Researcher: The target is a pterin-binding domain-containing protein from Arthrobacter, possibly just one domain of it: MTNGDLQKIRVAAADKEDVEFELDRAELILKEAVTEALSHGEDIEVVAEVAELPLDDVAKLAGRTADPGPILPL

The starting binder is a nanobody: QVQLVESGGGLVQAGGSLTLSCVASGRPLSSYSMGWFRQAPGKEREFVAAITRLGGRTNYADSVKGRFTISRDDAKNTVYLQMNSLKPEETAVYYCAATSGSRHLWNPEYYDYWGQGTQVTVSS

The two are predicted to dock like this:
Amino acid sequence: MTNGDLQKIRVAAADKEDVEFELDRAELILKEAVTEALSHGEDIEVVAEVAELPLDDVAKLAGRTADPGPILPL
Amino acid sequence: QVQLVESGGGLVQAGGSLTLSCVASGRPLSSYSMGWFRQAPGKEREFVAAITRLGGRTNYADSVKGRFTISRDDAKNTVYLQMNSLKPEETAVYYCAATSGSRHLWNPEYYDYWGQGTQVTVSS
Repeated sequence: MTNGDLQKIRVAAADKEDVEFELDRAELILKEAVTEALSHGEDIEVVAEVAELPLDDVAKLAGRTADPGPILPL
Repeated sequence: QVQLVESGGGLVQAGGSLTLSCVASGRPLSSYSMGWFRQAPGKEREFVAAITRLGGRTNYADSVKGRFTISRDDAKNTVYLQMNSLKPEETAVYYCAATSGSRHLWNPEYYDYWGQGTQVTVSS
């Protein structure tokens, strides 16, 4: 294994981390927008549909046990 | 295994500043992405800030953006949280956390190692 091989690995790992960071940033923005909408009284099911998120994930962001009614369909 | 110890908490007046430190031992901090979380009485633990392992990229909860700064000094095995313009509602126990992963750094469930916490009290 050469120094060039290790340097290519280091660059690729850093580039991968940068893409992962940008995805995390977008996910955090989405999570915060969902949380704000829920605090304004928006329907959990509507928020989940608009956000393209599983209903269970949106219910967790609401900070309480979801109503035992319908769960996100398969 | 890495052990994390927070310090720098205390009593501060609203509008004041504090710097929290988290010292890692047992493993190099450079192996981890790091996060700060906080928990007020009767509330769930919430995300405050994270810093990535390799590139030092930072992300913040919207409620603290522009007032808090996370940083790391891998040579000192220490991560910091500079907190400015503190508000009474930021009274909480602040936790430092570490993960070898690079995704979901805002989610406490993805962190493997946790400090004991340091109390921050902001009086009005």

Where does it sit?

Modeller: On a helical, largely acidic stretch of the target from A13 to E32, with L72 nearby. The binder's CDR2 lies over target E17 and F21, and its CDR3 runs along E20 to K31. These structures and binding outcomes are all predictions, with no measurements behind them.

Numbering is sequential along each chain, not by an antibody scheme. Each trial mutates the parent, meaning the best binder so far.

Researcher: What's the predicted outcome of G55N, in CDR2?

Modeller: A large improvement. Glycine offers only a backbone hydrogen bond to target E17. Asparagine keeps it, packs against A14, and adds hydrogen bonds to E17, D18 and the A14 backbone, as the pose shifts. A neutral amide can donate to carboxylates without charge repulsion, which probably suits this acidic patch. This becomes the parent.

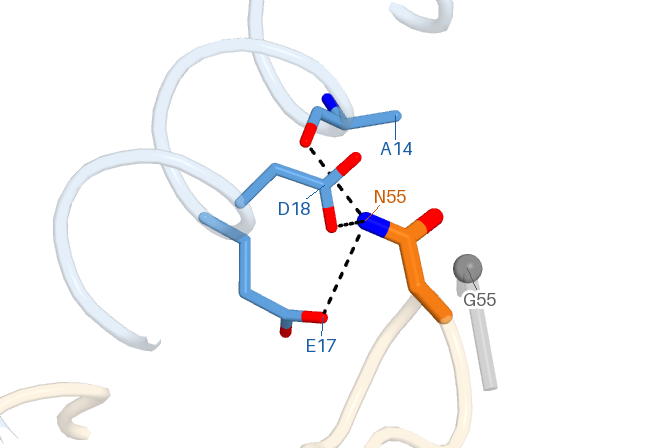
G55N beside target A14, E17 and D18, with the old side chain gray, the new one orange and target residues blue. The close-ups each come from a single predicted structure, whose polar contacts are dashed; some don't hold up in repeat predictions, and the text doesn't count them.

Researcher: Up, down or flat: modelled binding after T52N, also in CDR2?

Modeller: Down. Threonine hydrogen-bonds to target E17 and packs against E17 and F21, while asparagine makes no lasting contact. The pose moves, and binder R53 and L54 lose their backbone bonds to E17. A new salt bridge from binder R103 to target E20 apparently cannot compensate.

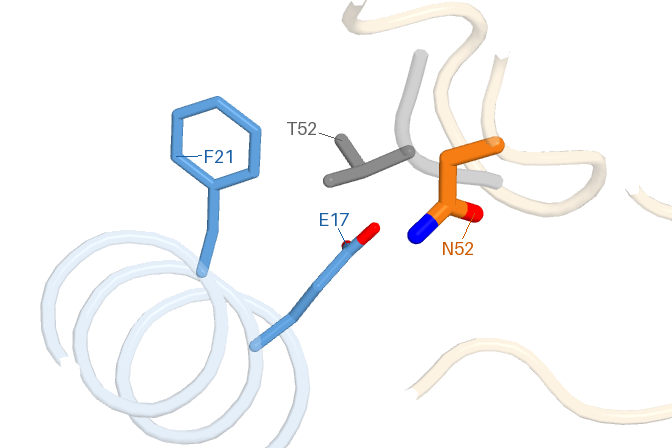
T52N with target E17 and F21.

Researcher: Can L54H+W106K, spanning CDR2 and CDR3, out-bind the parent in the predictions?

Modeller: No, it falls short. Histidine keeps leucine's contacts with target A13 and E17 and adds A14. Tryptophan covers target D24, L28 and K31, but lysine only grazes L28. The pose shifts, and binder N55 loses a hydrogen bond to E17. Losing the aromatic cover is a plausible cause, though neither mutation is tested alone.

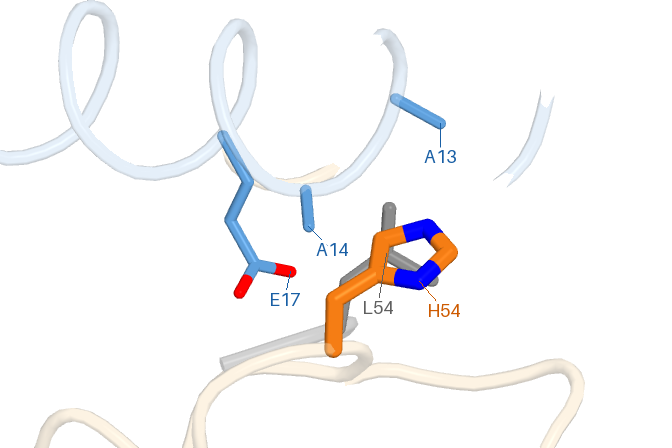
L54H with target A13, A14 and E17.

Researcher: What outcome is expected from N59L, in CDR2?

Modeller: An improvement. In the parent, asparagine packs only against target F21, whereas leucine also reaches R25 and L28. A hydrophobic side chain likely fits better among an aromatic ring, a leucine and the aliphatic stem of an arginine. The parent now carries G55N+N59L.

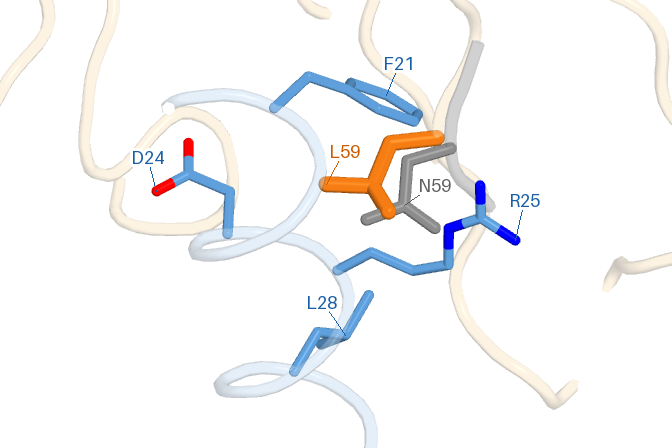
N59L with target F21, D24, R25 and L28.

Researcher: Does predicted binding go up, down or stay flat with N55W?

Modeller: Down. Tryptophan packs against target A14 and D18 and keeps the bonds involving backbone atoms, but asparagine's side-chain hydrogen bonds to E17 and D18 disappear. Bulk seems a poor substitute for them.

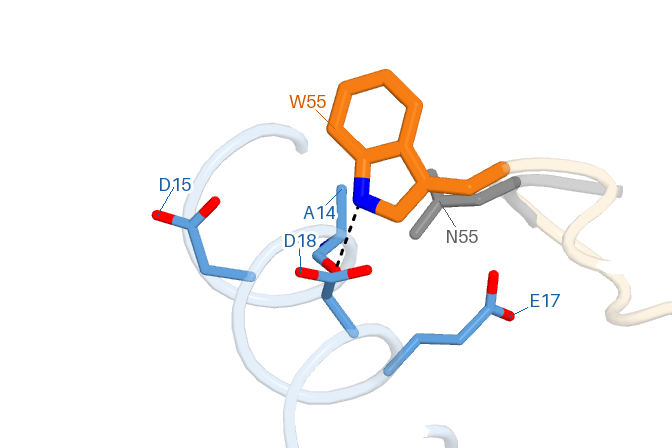
N55W with target A14, D15, E17 and D18.

Researcher: Can N55D beat the parent?

Modeller: No, it is predicted to fall far short. Aspartate is asparagine's size, but cannot donate side-chain hydrogen bonds and puts a negative charge beside target D18. The position's bonds vanish, and binder T52 and R53 lose their hold on E17. Repulsion probably unsettles the loop.

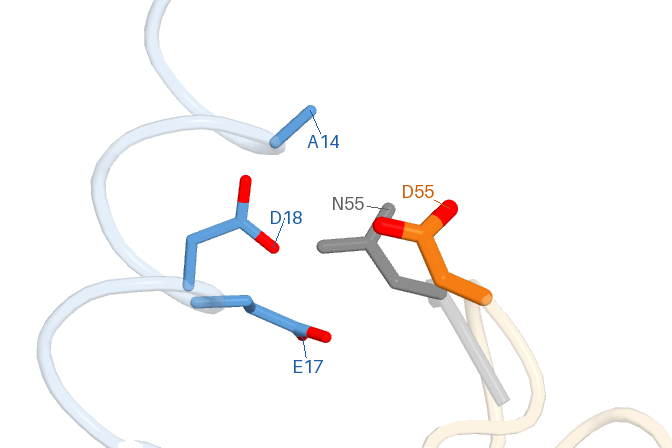
N55D with target A14, E17 and D18.

Researcher: What's the computed outcome of S102N, in CDR3?

Modeller: No meaningful shift. Both residues hydrogen-bond to target E20, and asparagine's extra packing there appears to add little. The parent keeps serine.

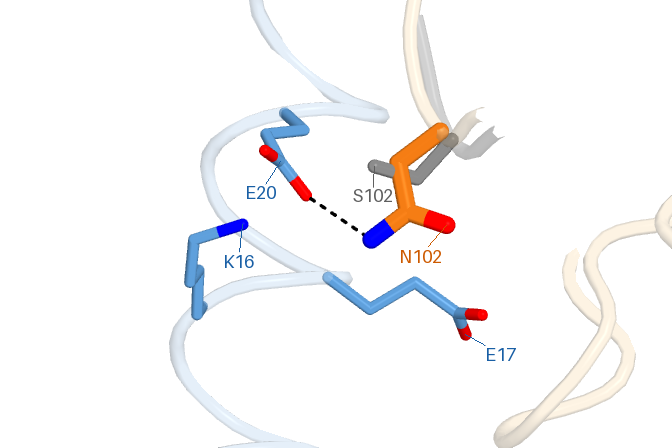
S102N with target K16, E17 and E20.

Researcher: Up, down or flat after L54K+R57W, both in CDR2?

Modeller: Far down, in the predictions. Lysine preserves leucine's contacts. Tryptophan still packs against target F21 and hydrogen-bonds to D18, but arginine's salt bridges to D18 and E22 are gone. Binder R53 and N55 also lose bonds to E17. I suspect the missing salt bridges, though the mutations can't be separated.

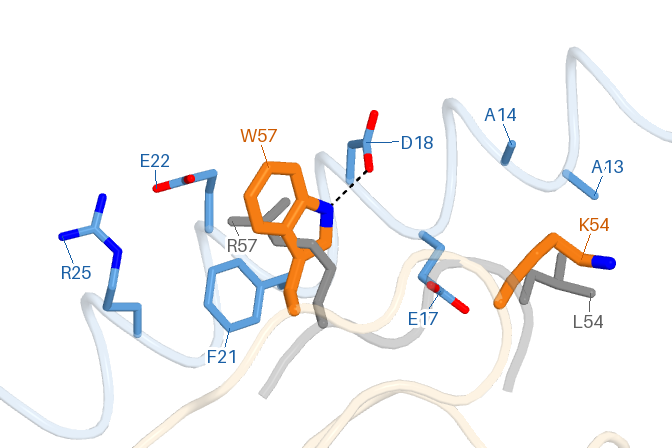
L54K+R57W with target A13, A14, E17, D18, F21, E22 and R25.

Researcher: Is S102Y+R103V, in CDR3, expected to out-bind the parent?

Modeller: No, it falls short. Tyrosine trades serine's hydrogen bond to target E20 for packing. Arginine lies along E20, L23 and D24 and forms salt bridges with D24 and E27, while valine reaches only E20. Both changes remove polar partners from an acidic surface, so either may contribute.

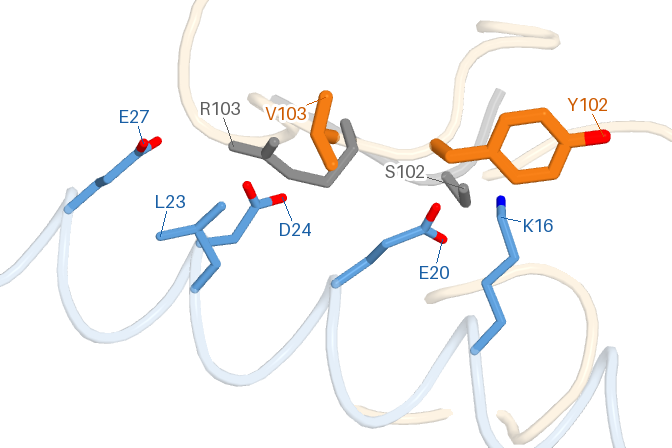
S102Y+R103V with target K16, E20, L23, D24 and E27.

Researcher: What does L54P do to modelled binding?

Modeller: It reduces it. Leucine packs against target A13 and E17 and bonds to E17 through its backbone. Proline holds no stable contact, and binder T52 and R53 let go of E17 too. Its missing backbone NH and rigid ring probably disrupt the loop's grip.

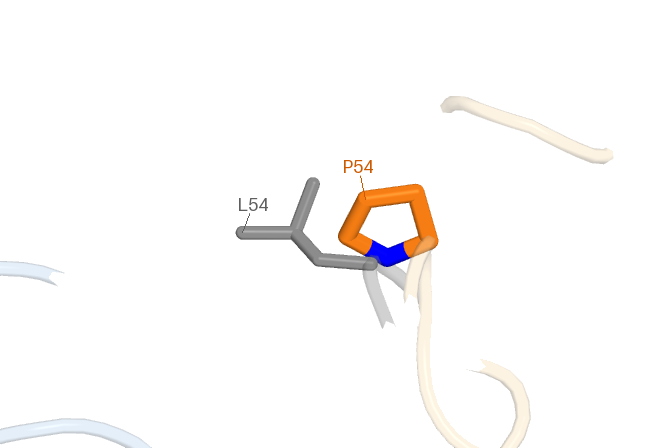
L54P, with the old binder laid onto the new pose and no target residue close enough to draw.

Researcher: Up, down or flat: predicted binding after L105A, in CDR3?

Modeller: Flat. This position bonds to target D24 through its backbone, which alanine does equally well. The side chain seems to matter little in this parent, and leucine stays.

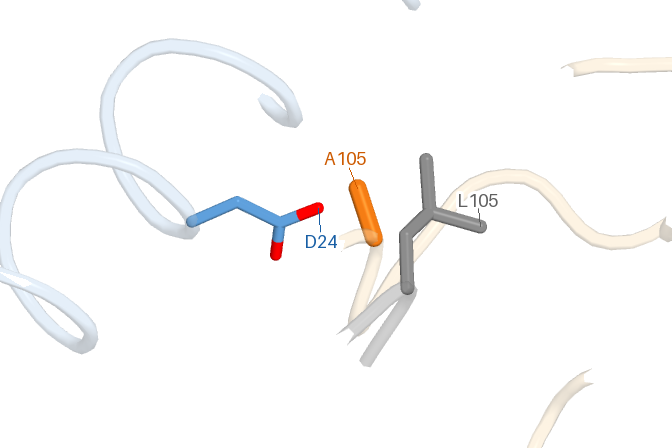
L105A with target D24.

Researcher: Can L59T+R103G outdo the parent?

Modeller: No, it is computed to fall far short. Threonine only brushes target F21 and L28, where leucine packs well. Glycine gives up the salt bridges to D24 and E27 and hardly meets the helix. Hydrophobic and charged contacts go together, so their shares of the loss are unknown.

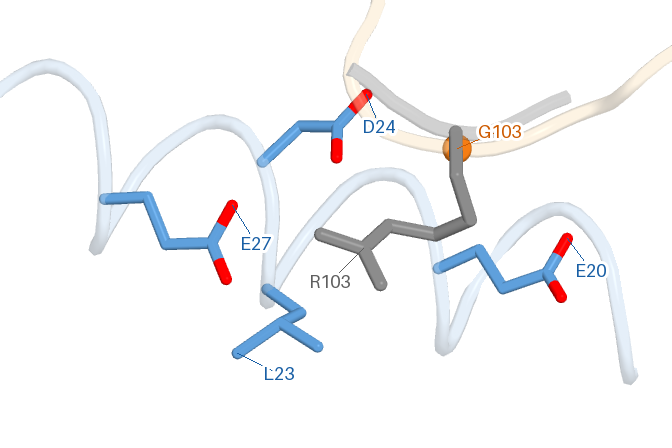
R103G with target E20, L23, D24 and E27.

Researcher: What's the predicted outcome of T52L+R103N?

Modeller: A large reduction. Leucine still packs against target E17 and F21 but lacks threonine's hydroxyl for bonding to E17. Asparagine at 103 touches only E20 and forms no salt bridges. The pose shifts, and binder R53 and L54 lose their backbone bonds to E17, as with T52N. Both mutations may contribute.

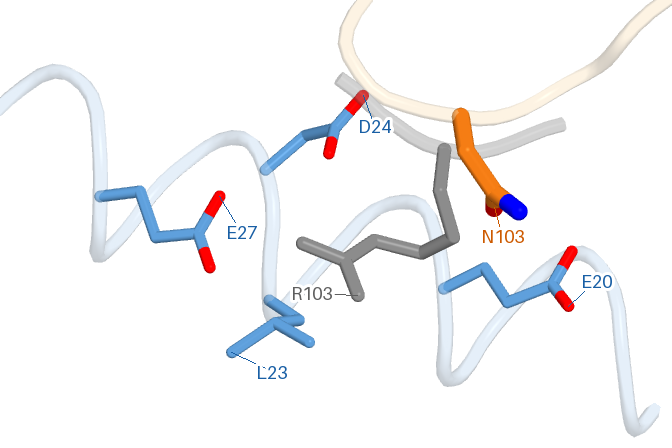
R103N with target E20, L23, D24 and E27.

Researcher: Up, down or flat after S33H+W106F, in CDR1 and CDR3?

Modeller: Up, as modelled. Serine has no consistent target contact, whereas histidine packs against E17. Phenylalanine gives up tryptophan's contact with target D24 but keeps E27, L28 and K31. Binder L105 now packs against target F21, though R53 loses its backbone bond to E17. The gain could come from the added packing, the smaller ring or both. Both mutations join the parent.

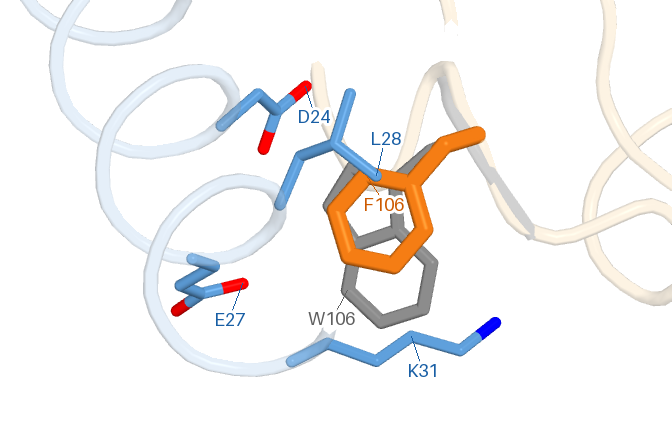
W106F with target D24, E27, L28 and K31.

Researcher: Can S102D out-bind that parent?

Modeller: No, the prediction is a tie. Aspartate gains a salt bridge to target K16, but replaces serine's hydrogen bond to E20 with a close like charge. The effects may cancel, and serine stays.

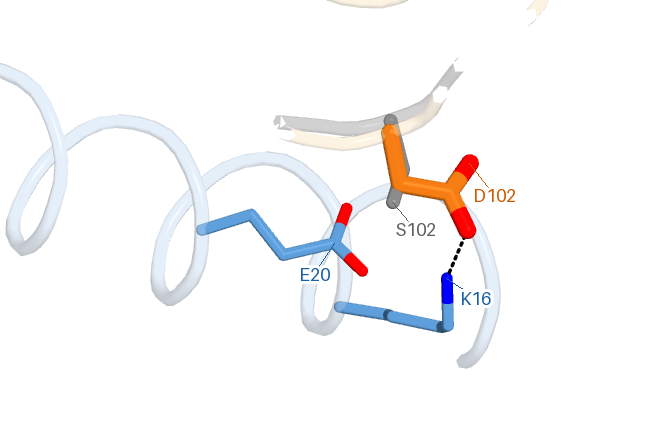
S102D with target K16 and E20.

Researcher: What's the expected outcome of N55D+R103H?

Modeller: A large reduction. Aspartate again loses asparagine's bonds and sits near target D18. Histidine retains arginine's packing and hydrogen-bonds to D24, but forms no salt bridges. The pose shifts, and binder H33 and T52 leave E17, although R53 gains a salt bridge to it. N55D alone is very damaging in an earlier parent, so histidine's part is unclear.

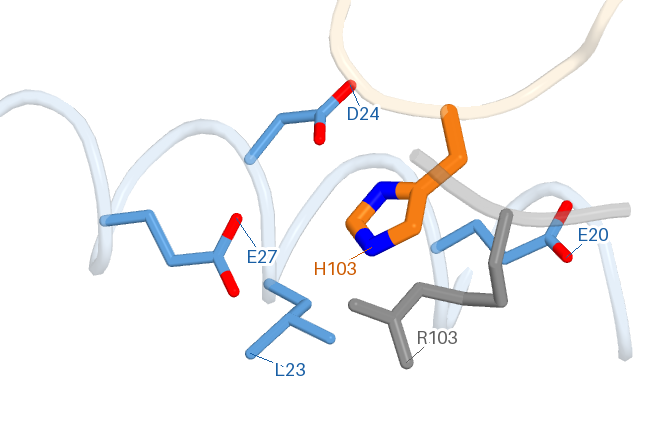
R103H with target E20, L23, D24 and E27.

Researcher: Which design is best overall?

Modeller: S33H+G55N+N59L+W106F, predicted to bind far better than the start, with a confidently modelled interface: QVQLVESGGGLVQAGGSLTLSCVASGRPLSSYHMGWFRQAPGKEREFVAAITRLNGRTLYADSVKGRFTISRDDAKNTVYLQMNSLKPEETAVYYCAATSGSRHLFNPEYYDYWGQGTQVTVSS

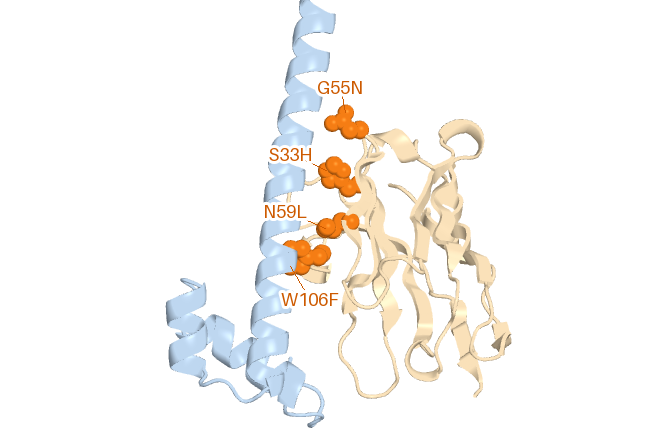
The whole final complex, with the target pale blue, the binder pale orange and side chains that differ from the start as orange spheres.

Researcher: So what does this target want from a binder?

Modeller: The predictions favor hydrogen-bond donors and positive charge facing its acids, with hydrophobic packing on F21 and L28. Around target E17 and D18, that means a neutral amide at binder position 55, threonine at 52, and a backbone at 54 that can hydrogen-bond. Leucine suits 59.

They also favor an aromatic at 106, best as phenylalanine paired with H33, and arginines at 57 and 103 to bridge target D18, E22, D24 and E27. That evidence comes only from paired mutations. Binder 102 tolerates small polar residues, and 105 tolerates alanine.

The changes to avoid are negative charge or bulk at 55, proline at 54, and replacements that strip the hydroxyl from 52 or the salt bridges from 57 and 103.